Tuning an antibody Fv against the NAC1 BEN domain

The target is the BEN domain of human nucleus accumbens-associated protein 1 (NAC1): GTNVYITRAQLMNCHVSAGTRHKVLLRRLLASFFDRNTLANSCGTGIRSSTNDPRRKPLDSRVLHAVKYYCQNFAPNFKESEMNAIAADMCTNARRVV

The starting antibody Fv: VH: QVQLQESGPGLVKPSETLSLTCTVSGFSGNSRLVHWVRQAPGKGLEWLGVIMIGFYSAYNTPFTSRLTISVDTSKNQFSLKLSSVTAADTAVYYCARRISYDSLHWGQGTLVTVSS VL: EIVLTQSPDFQSVTPKEKVTITCRASQSVSKYLHWYQQKPDQSPKLLIKHVNTLQSGIPSRFSGSGSGTDFTLTINSLEAEDAATYYCQQLYFIWWTFGQGTKLEIK

This is the structural model for those sequences.
Amino acid sequence: GTNVYITRAQLMNCHVSAGTRHKVLLRRLLASFFDRNTLANSCGTGIRSSTNDPRRKPLDSRVLHAVKYYCQNFAPNFKESEMNAIAADMCTNARRVV
Amino acid sequence: QVQLQESGPGLVKPSETLSLTCTVSGFSGNSRLVHWVRQAPGKGLEWLGVIMIGFYSAYNTPFTSRLTISVDTSKNQFSLKLSSVTAADTAVYYCARRISYDSLHWGQGTLVTVSS
Amino acid sequence: EIVLTQSPDFQSVTPKEKVTITCRASQSVSKYLHWYQQKPDQSPKLLIKHVNTLQSGIPSRFSGSGSGTDFTLTINSLEAEDAATYYCQQLYFIWWTFGQGTKLEIK
């Protein structure tokens, strides 16, 4: 599943809960496309380290690129490197024992 | 410098399909998002819809049954098709692209007249 | 659906007067509101982005204010060339909404 459909309601909820906090918006959008199991089995932004652990794959790059591009419309100077770090952090956090 | 250019026939007969193309040039990076907006003579601006490849598409509610927005990424071309047109669909049609927080670009617009 | 309602619909104005145009949103759009100026037979021209950021080349007599649901475009000391129709636009979501427009004419 790399289908990029997000519903109008889901998108509206992401914006309302985030307000002007663009990093929160990014996290909410990524969580709408990638559940915890997907994140836990991923290495984030397409870093090639996934070849060293075959169970870990890059997140779907088309979804990730679309979400990152979307988020750049809502904050000045929201750098791609910062967005990539957030995606990687979400993958790491999904693997942590609660 | 990013440029958007609408093109298509200026005259369409009632009940037929209006078909327009928006070509994006100048910067060949992520050309994945275009909005379509129109303005009927003497009327306000009306948002028709958006396509963002790999993410989302949506049409304004009155147009959901008649409107198709699509893209050919190999040509950086976005297309609008509006079926079953009437005189009420006579308007200047614009494509527009939001590139970033600070940057929003509009095409020059193209007049489409629906007339027998 | 977010509805933007502008006021007034029309105003006949004298040069050098201060003009205020309002835009009210049916629900919060935070700071994601643009203002456009459109002269006859021209495309809309982005005037102010995100409530109060003036576009390059736009005279300083134009200013914007507001947040959430209530927004104002102000023209201090109106000039004849400012006769145009003005639109607000929300961009809080990927779907856009425009106000119905405010037409300014010179007396």
């Amino acid at each position: 599943g790399t289908n990029v459909y997000i519903t109008r309601a889901q998108l509206m909820n992401c914006h309302v809960s985030a307000g002007t906090r663009h990093k929160v918006l990014l996290r909410r959008l990524l969580a709408s496309f990638f559940d915890r199991n997907t994140l836990a089995n991923s290495c984030g932004t397409g870093i090639r380290s996934s070849t060293n652990d075959p169970r870990r794959k890059p997140l779907d790059s088309r979804v990730l690129h679309a979400v990152k591009y979307y988020c750049q419309n809502f904050a000045p100077n929201f750098k791609e490197s910062e967005m990539n770090a957030i995606a990687a952090d979400m993958c790491t956090n999904a693997r942590r024992v609660v | 410098q990013v440029q958007l250019q609408e093109s298509g026939p200026g005259l369409v007969k009632p009940s037929e399909t209006l078909s327009l193309t928006c070509t994006v040039s100048g910067f060949s990076g992520n050309s994945r998002l275009v909005h379509w907006v129109r303005q009927a003579p003497g009327k306000g601006l009306e948002w028709l819809g958006v396509i963002m490849i790999g993410f989302y598409s949506a049409y304004n509610t009155p147009f959901t049954s008649r409107l198709t927005i699509s893209v050919d990424t190999s040509k950086n071309q976005f297309s609008l098709k509006l079926s079953s047109v009437t005189a009420a669909d006579t308007a200047v049609y614009y494509c527009a692209r939001r590139i970033s927080y600070d940057s929003l670009h509009w095409g020059q617009g193209t007049l489409v007249t629906v007339s027998s | 659906e977010i509805v933007l309602t502008q006021s007034p619909d029309f105003q006949s104005v004298t040069p050098k007067e201060k003009v205020t145009i309002t835009c009210r949103a049916s629900q919060s759009v935070s700071k994601y509101l643009h203002w456009y100026q459109q002269k006859p037979d021209q495309s809309p021209k982005l005037l102010i982005k995100h409530v109060n950021t003036l576009q390059s080349g736009i005279p300083s007599r134009f200013s914007g204010s507001g947040s959430g649901t209530d927004f104002t475009l102000t023209i201090n000391s109106l000039e004849a060339e400012d006769a145009a129709t003005y639109y607000c636009q929300q961009l809080y979501f990927i779907w856009w909404t425009f106000g119905q427009g405010t037409k300014l004419e010179i007396k």

Numbering runs sequentially along each chain. Antibody residues carry VH or VL, and unmarked residues are the target's. The site includes a loop around I6, helical residues from R8 to H15, and a helix running through Y69, Y70, N73 and F74. At the start, VH covers the loop and that last helix, while VL lies mainly against R8, M12 and H15.

All structures and binding outcomes here are computational estimates, and none has been measured. Each step mutates the baseline, the best design so far.

Problem 1. How is predicted binding affected by VH Y101D?

Solution. Negatively, by a wide margin. In CDR-H3, VH Y101 rests against N73 through P76 and shares a backbone hydrogen bond with Q72. With aspartate, no reliable complex is modelled. A short, charged side chain probably cannot replace the ring's broad packing surface. The baseline stays.

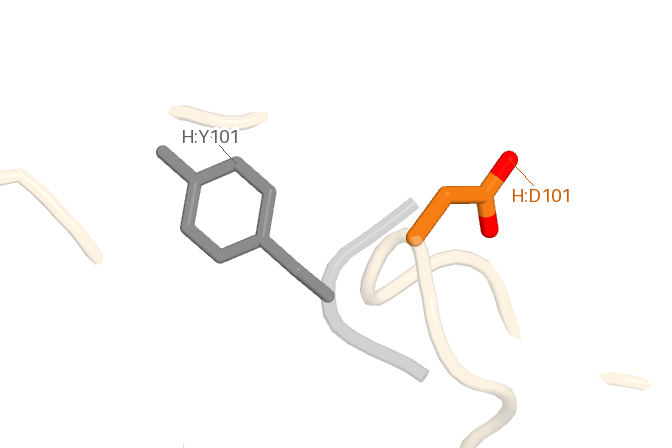
VH Y101D, with the old binder overlaid on the new pose and no target residue in drawing range; close-ups show old side chains gray, new ones orange and target residues blue. Here and below, any dashes link polar atoms that lie close in one sampled model; the description keeps to bonds found in a majority of the models.

Problem 2. Gain, loss or no change from VH R98N?

Solution. A large predicted loss. VH R98, in CDR-H3, lies against N73 and hydrogen-bonds to its backbone, while its own backbone bonds to Y69. Asparagine leaves the pose uncertain, perhaps because it lacks arginine's reach and charge. Arginine stays.

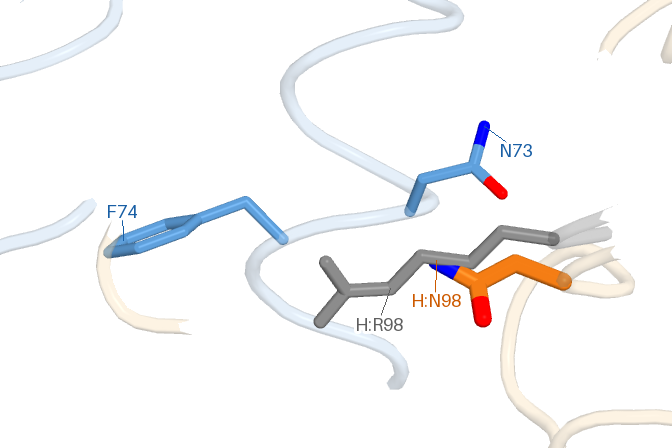
VH R98N, shown with target N73 and F74.

Problem 3. Would VH R97A be considered an affinity-maturing mutation?

Solution. No, predicted affinity stays flat. This CDR-H3 arginine only grazes Y69, and alanine makes no lasting contact. VL Y92 loses its hydrogen bonds to H15 while VH R98 gains one to N73, so the changes may offset each other. The baseline stays.

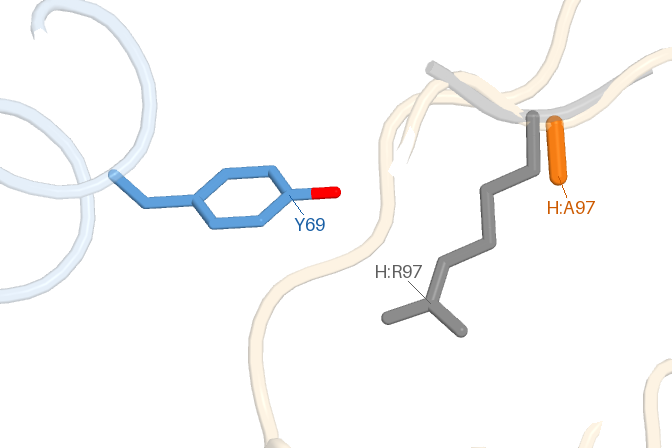
VH R97A, shown with target Y69.

Problem 4. Is the VH N30V variant an improvement over the baseline?

Solution. No, it is predicted to be on par, and is not kept. VH N30 in CDR-H1 just brushes Y69, and valine finds no steady partner. VH F55 gains a backbone hydrogen bond with Y5, to no evident benefit.

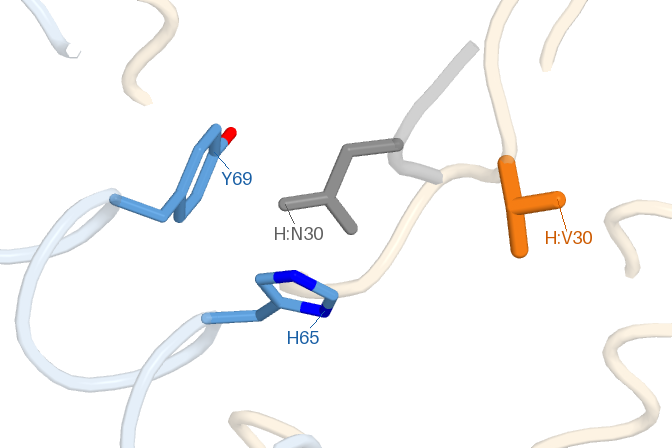
VH N30V, shown with target H65 and Y69.

Problem 5. How is modelled binding affected by VH S100L?

Solution. Negatively. The CDR-H3 serine hardly meets Q72 and N73, whereas leucine presses against Y69 and Q72 and bonds to N73 through its backbone. However, the hydrogen bonds from VH R98 to N73 and VH Y101 to Q72 disappear. The added bulk seems to cost its neighbors more than it earns, so serine stays.

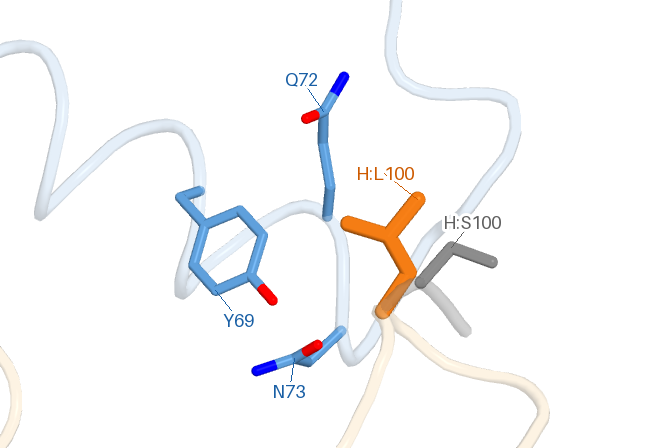
VH S100L, shown with target Y69, Q72 and N73.

Problem 6. Gain, loss or no change from VH G54Y?

Solution. A predicted gain, and the new baseline. The CDR-H2 glycine only skims V4 and A66. Tyrosine lies against H65, A66 and Y69 and forms a backbone hydrogen bond with V4, plausibly tying the target's loop and helix into one grip. The pose shifts: VH L33 moves from Y69 to Y70 and N73, and VH R98 gives up its hydrogen bonds to Y69 and N73.

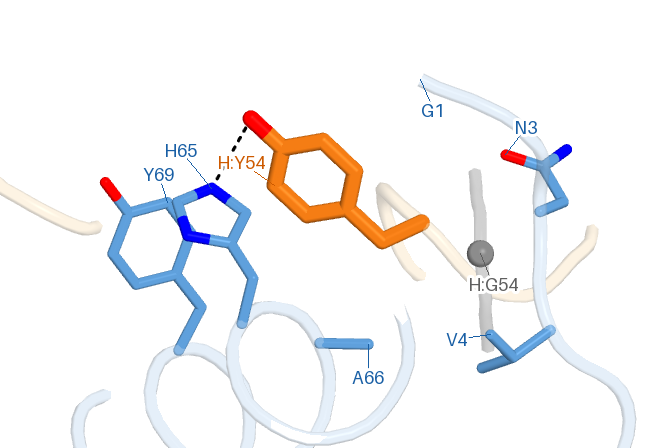
VH G54Y, shown with target G1, N3, V4, H65, A66 and Y69.

Problem 7. Would VH S31G with VL Y92D count as affinity maturation?

Solution. Yes, predicted affinity rises slightly, and both mutations are kept. VH position 31, in CDR-H1, stays on the fringe near N73. In CDR-L3, VL Y92 leans on V16, whereas aspartate contacts M12 and forms a salt bridge with R8. Pairing opposite charges may help, but neither mutation is tested alone.

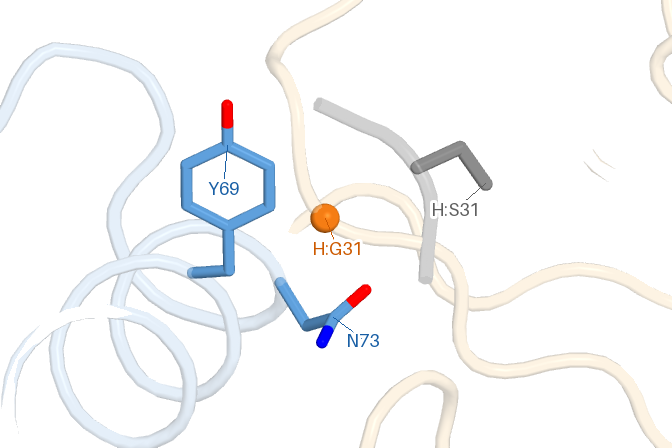
VH S31G, shown with target Y69 and N73.

Problem 8. Does VH R32Y with VL F93A improve on the baseline?

Solution. No, predicted binding falls sharply, and both are dropped. In CDR-H1, VH R32Y trades a backbone hydrogen bond to N73 for packing against Y69. In CDR-L3, VL F93A keeps H15 but exchanges F74 for L11. The pose moves, and VH L33 lets go of N73. Either the lost ring or the looser hold on N73 could be responsible.

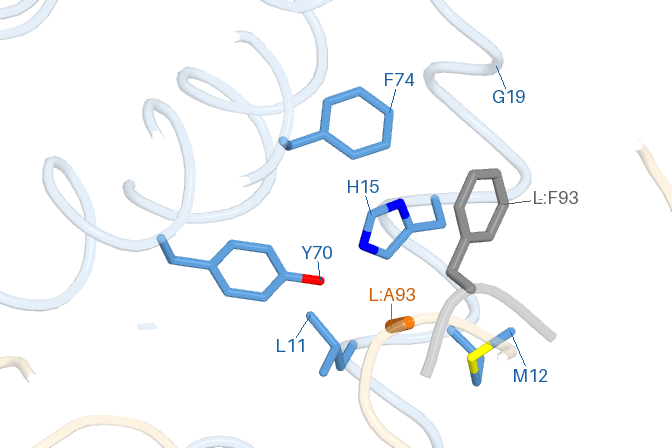
VL F93A, shown with target L11, M12, H15, G19, Y70 and F74.

Problem 9. How is predicted binding affected by VH S100G?

Solution. It isn't, really. Serine lightly touches N73, F74 and P76, while glycine makes a backbone hydrogen bond with N73. Next door, VH Y101 loses its backbone bond with F74, which suggests an even trade. The baseline stays.

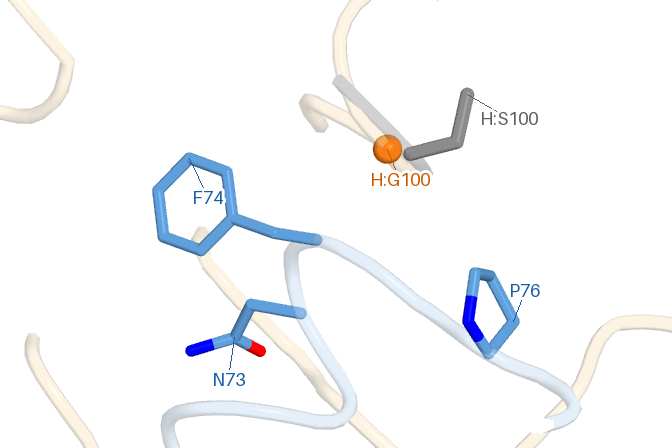
VH S100G, shown with target N73, F74 and P76.

Problem 10. Gain, loss or no change from VH Y101D with VL W95P?

Solution. A large computed loss, so neither is kept. VH Y101 now contacts T20, H22 and F74, with a backbone bond to F74, and VL W95 in CDR-L3 covers R8, L11 and M12. Without these two aromatics, no dependable pose emerges. VH Y101D is damaging alone in step 1, so the proline's share is unknown.

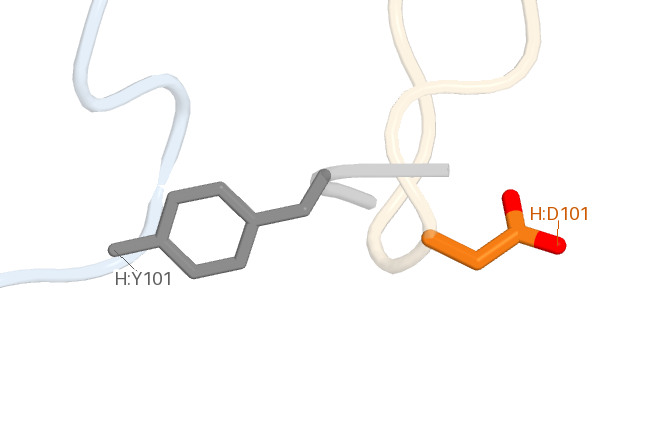
VH Y101D, with the old binder overlaid on the new pose and no target residue in drawing range.

Problem 11. Would VH R98Y be considered affinity-maturing?

Solution. No, it severely erodes predicted affinity. VH R98 now lies against F74, and the tyrosine variant cannot be placed with confidence. That lone contact hardly explains so large an effect. Since asparagine also fares badly, arginine's charge or flexible length may matter. Arginine stays.

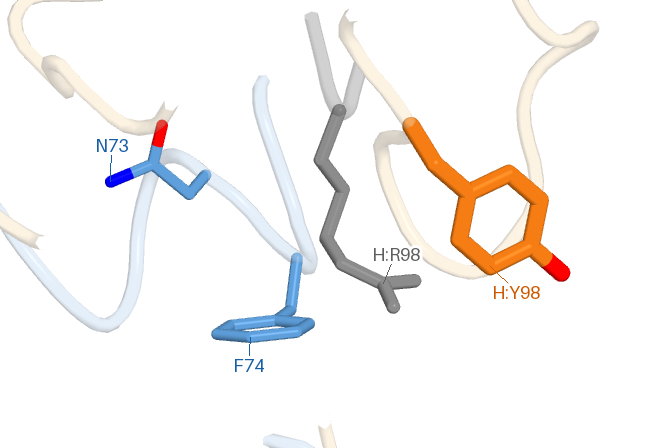
VH R98Y, shown with target N73 and F74.

Problem 12. Is the VL Y32M variant an improvement over the baseline?

Solution. No, modelled binding is on par, and the baseline stays. The CDR-L1 tyrosine rests on T20, while methionine has no stable contact. VH F55 and VH Y56 also shed contacts. The ring at VL position 32 appears dispensable.

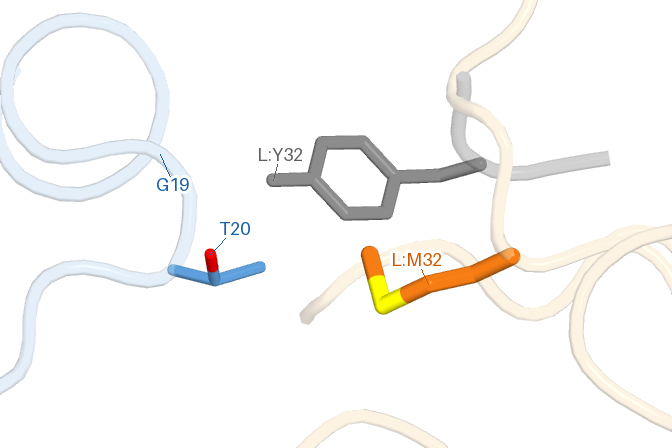
VL Y32M, shown with target G19 and T20.

Problem 13. How is expected binding affected by VH Y101D with VL F93G?

Solution. Very negatively, and both are dropped. In the baseline both rings meet F74, with VH Y101 also reaching T20 and H22, and VL F93 reaching H15. The variant has no trustworthy pose. Stripping the packing around F74 is a plausible cause, although VH Y101D may be enough by itself.

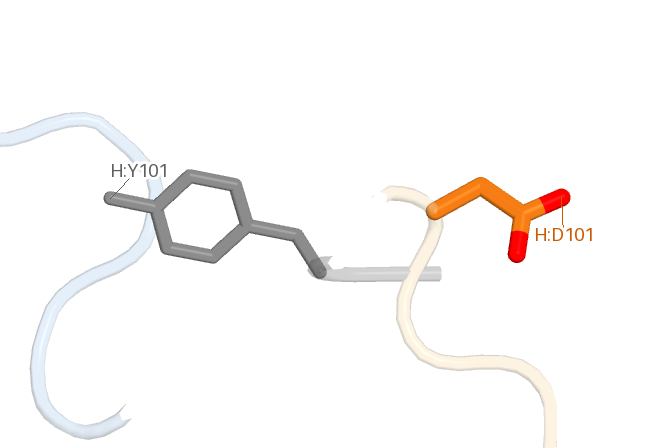
VH Y101D, with the old binder superimposed on the new pose and no target residue near enough to draw.

Problem 14. Gain, loss or no change from VH I99H?

Solution. A predicted loss, so isoleucine stays. Either residue at this CDR-H3 position only brushes the target around N73 and P76, so direct contacts do not explain it. The effect may be indirect, as VH F55 loses V67, VH Y56 loses Y5 and VL W95 loses L11.

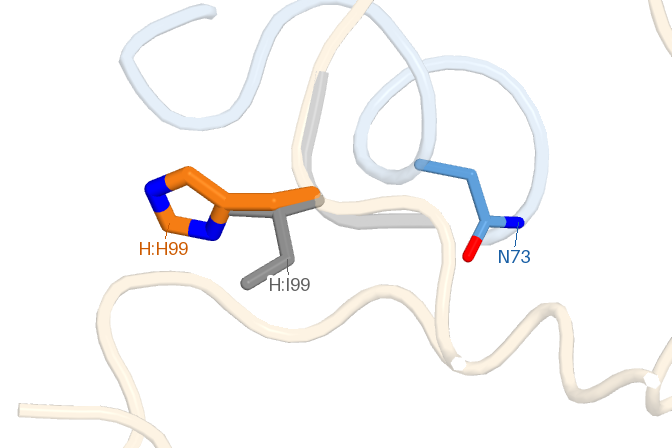
VH I99H, shown with target N73.

Problem 15. Would VL Y32S be considered affinity-maturing?

Solution. Yes, it slightly matures predicted affinity and joins the baseline. Serine gives up tyrosine's contact with T20 and makes no steady one of its own. Elsewhere, VH G31 replaces VH R32 in bonding to N73, VH L33 gains Y70, and VH M52 takes over A66 from VH Y54. Methionine also loses T20 but brings no gain, so serine's small size or polarity may let the interface settle.

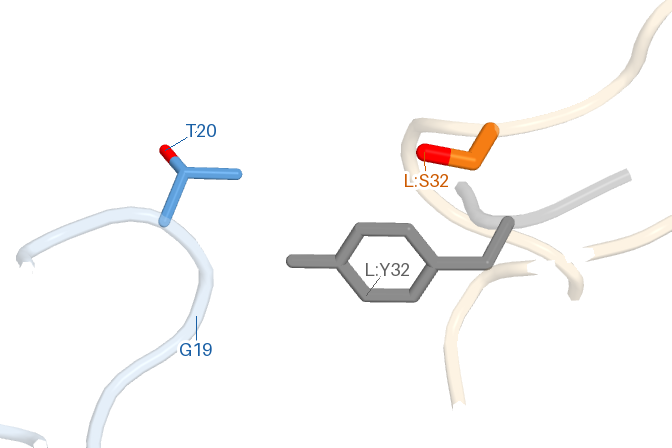
VL Y32S, shown with target G19 and T20.

Problem 16. Does VH Y54I with VL F93V improve on the baseline?

Solution. No, it is a large predicted setback, and neither is kept. VH I54 preserves tyrosine's contact with N3 and backbone bond with V4. VL V93 holds M12 but loses phenylalanine's reach to H15 and V16, and VH M52 comes off A66 and Y69. Both mutations swap a ring for a smaller branched side chain, and their effects cannot be separated.

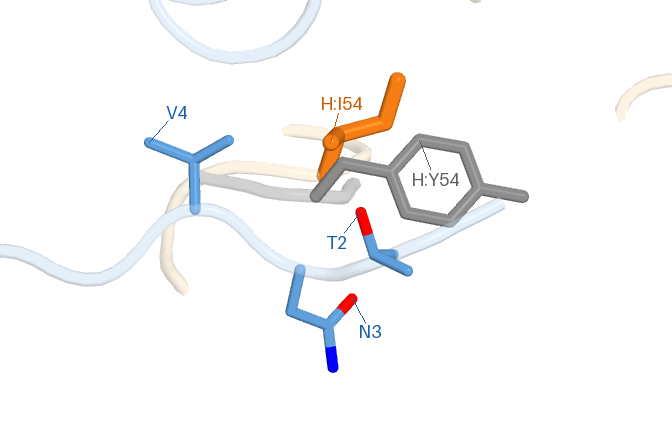
VH Y54I, shown with target T2, N3 and V4.

The best design of the series comes from step 15. It carries VH S31G, VH G54Y, VL Y32S and VL Y92D, has a confidently modelled interface, and is predicted to bind far better than the start.

Its sequence: VH: QVQLQESGPGLVKPSETLSLTCTVSGFSGNGRLVHWVRQAPGKGLEWLGVIMIYFYSAYNTPFTSRLTISVDTSKNQFSLKLSSVTAADTAVYYCARRISYDSLHWGQGTLVTVSS VL: EIVLTQSPDFQSVTPKEKVTITCRASQSVSKSLHWYQQKPDQSPKLLIKHVNTLQSGIPSRFSGSGSGTDFTLTINSLEAEDAATYYCQQLDFIWWTFGQGTKLEIK

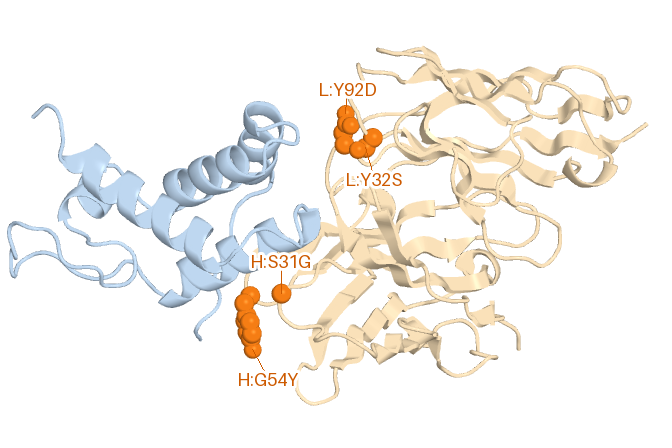
The whole final complex, with the target pale blue, the binder pale orange and side chains that differ from the start as orange spheres.

The predictions favor a binder that combines aromatic and hydrophobic packing with backbone hydrogen bonds. In CDR-H2, VH Y54 and VH F55 bond to the backbone of V4, while VH M52, VH F55 and VH Y56 cover the surface around I6, A66 and Y70. Tyrosine in place of glycine at VH position 54 is the clearest single gain. Around N73 and F74, VH L33 packs and hydrogen-bonds, and the models prefer arginine at VH position 98 and tyrosine at VH position 101.

VL F93, VL I94 and VL W95 cover the helical face from R8 to V16. Large hydrophobic side chains look suitable there, though the evidence comes only from paired mutations. The case for VL D92 is tentative, since its salt bridge is absent from the final model.

At the edges, the predictions lean toward small residues: serine at VL position 32, and serine or glycine at VH position 100. They disfavor leucine at VH position 100, histidine at VH position 99 and, most strongly among single mutations, aspartate at VH position 101 and asparagine or tyrosine at VH position 98.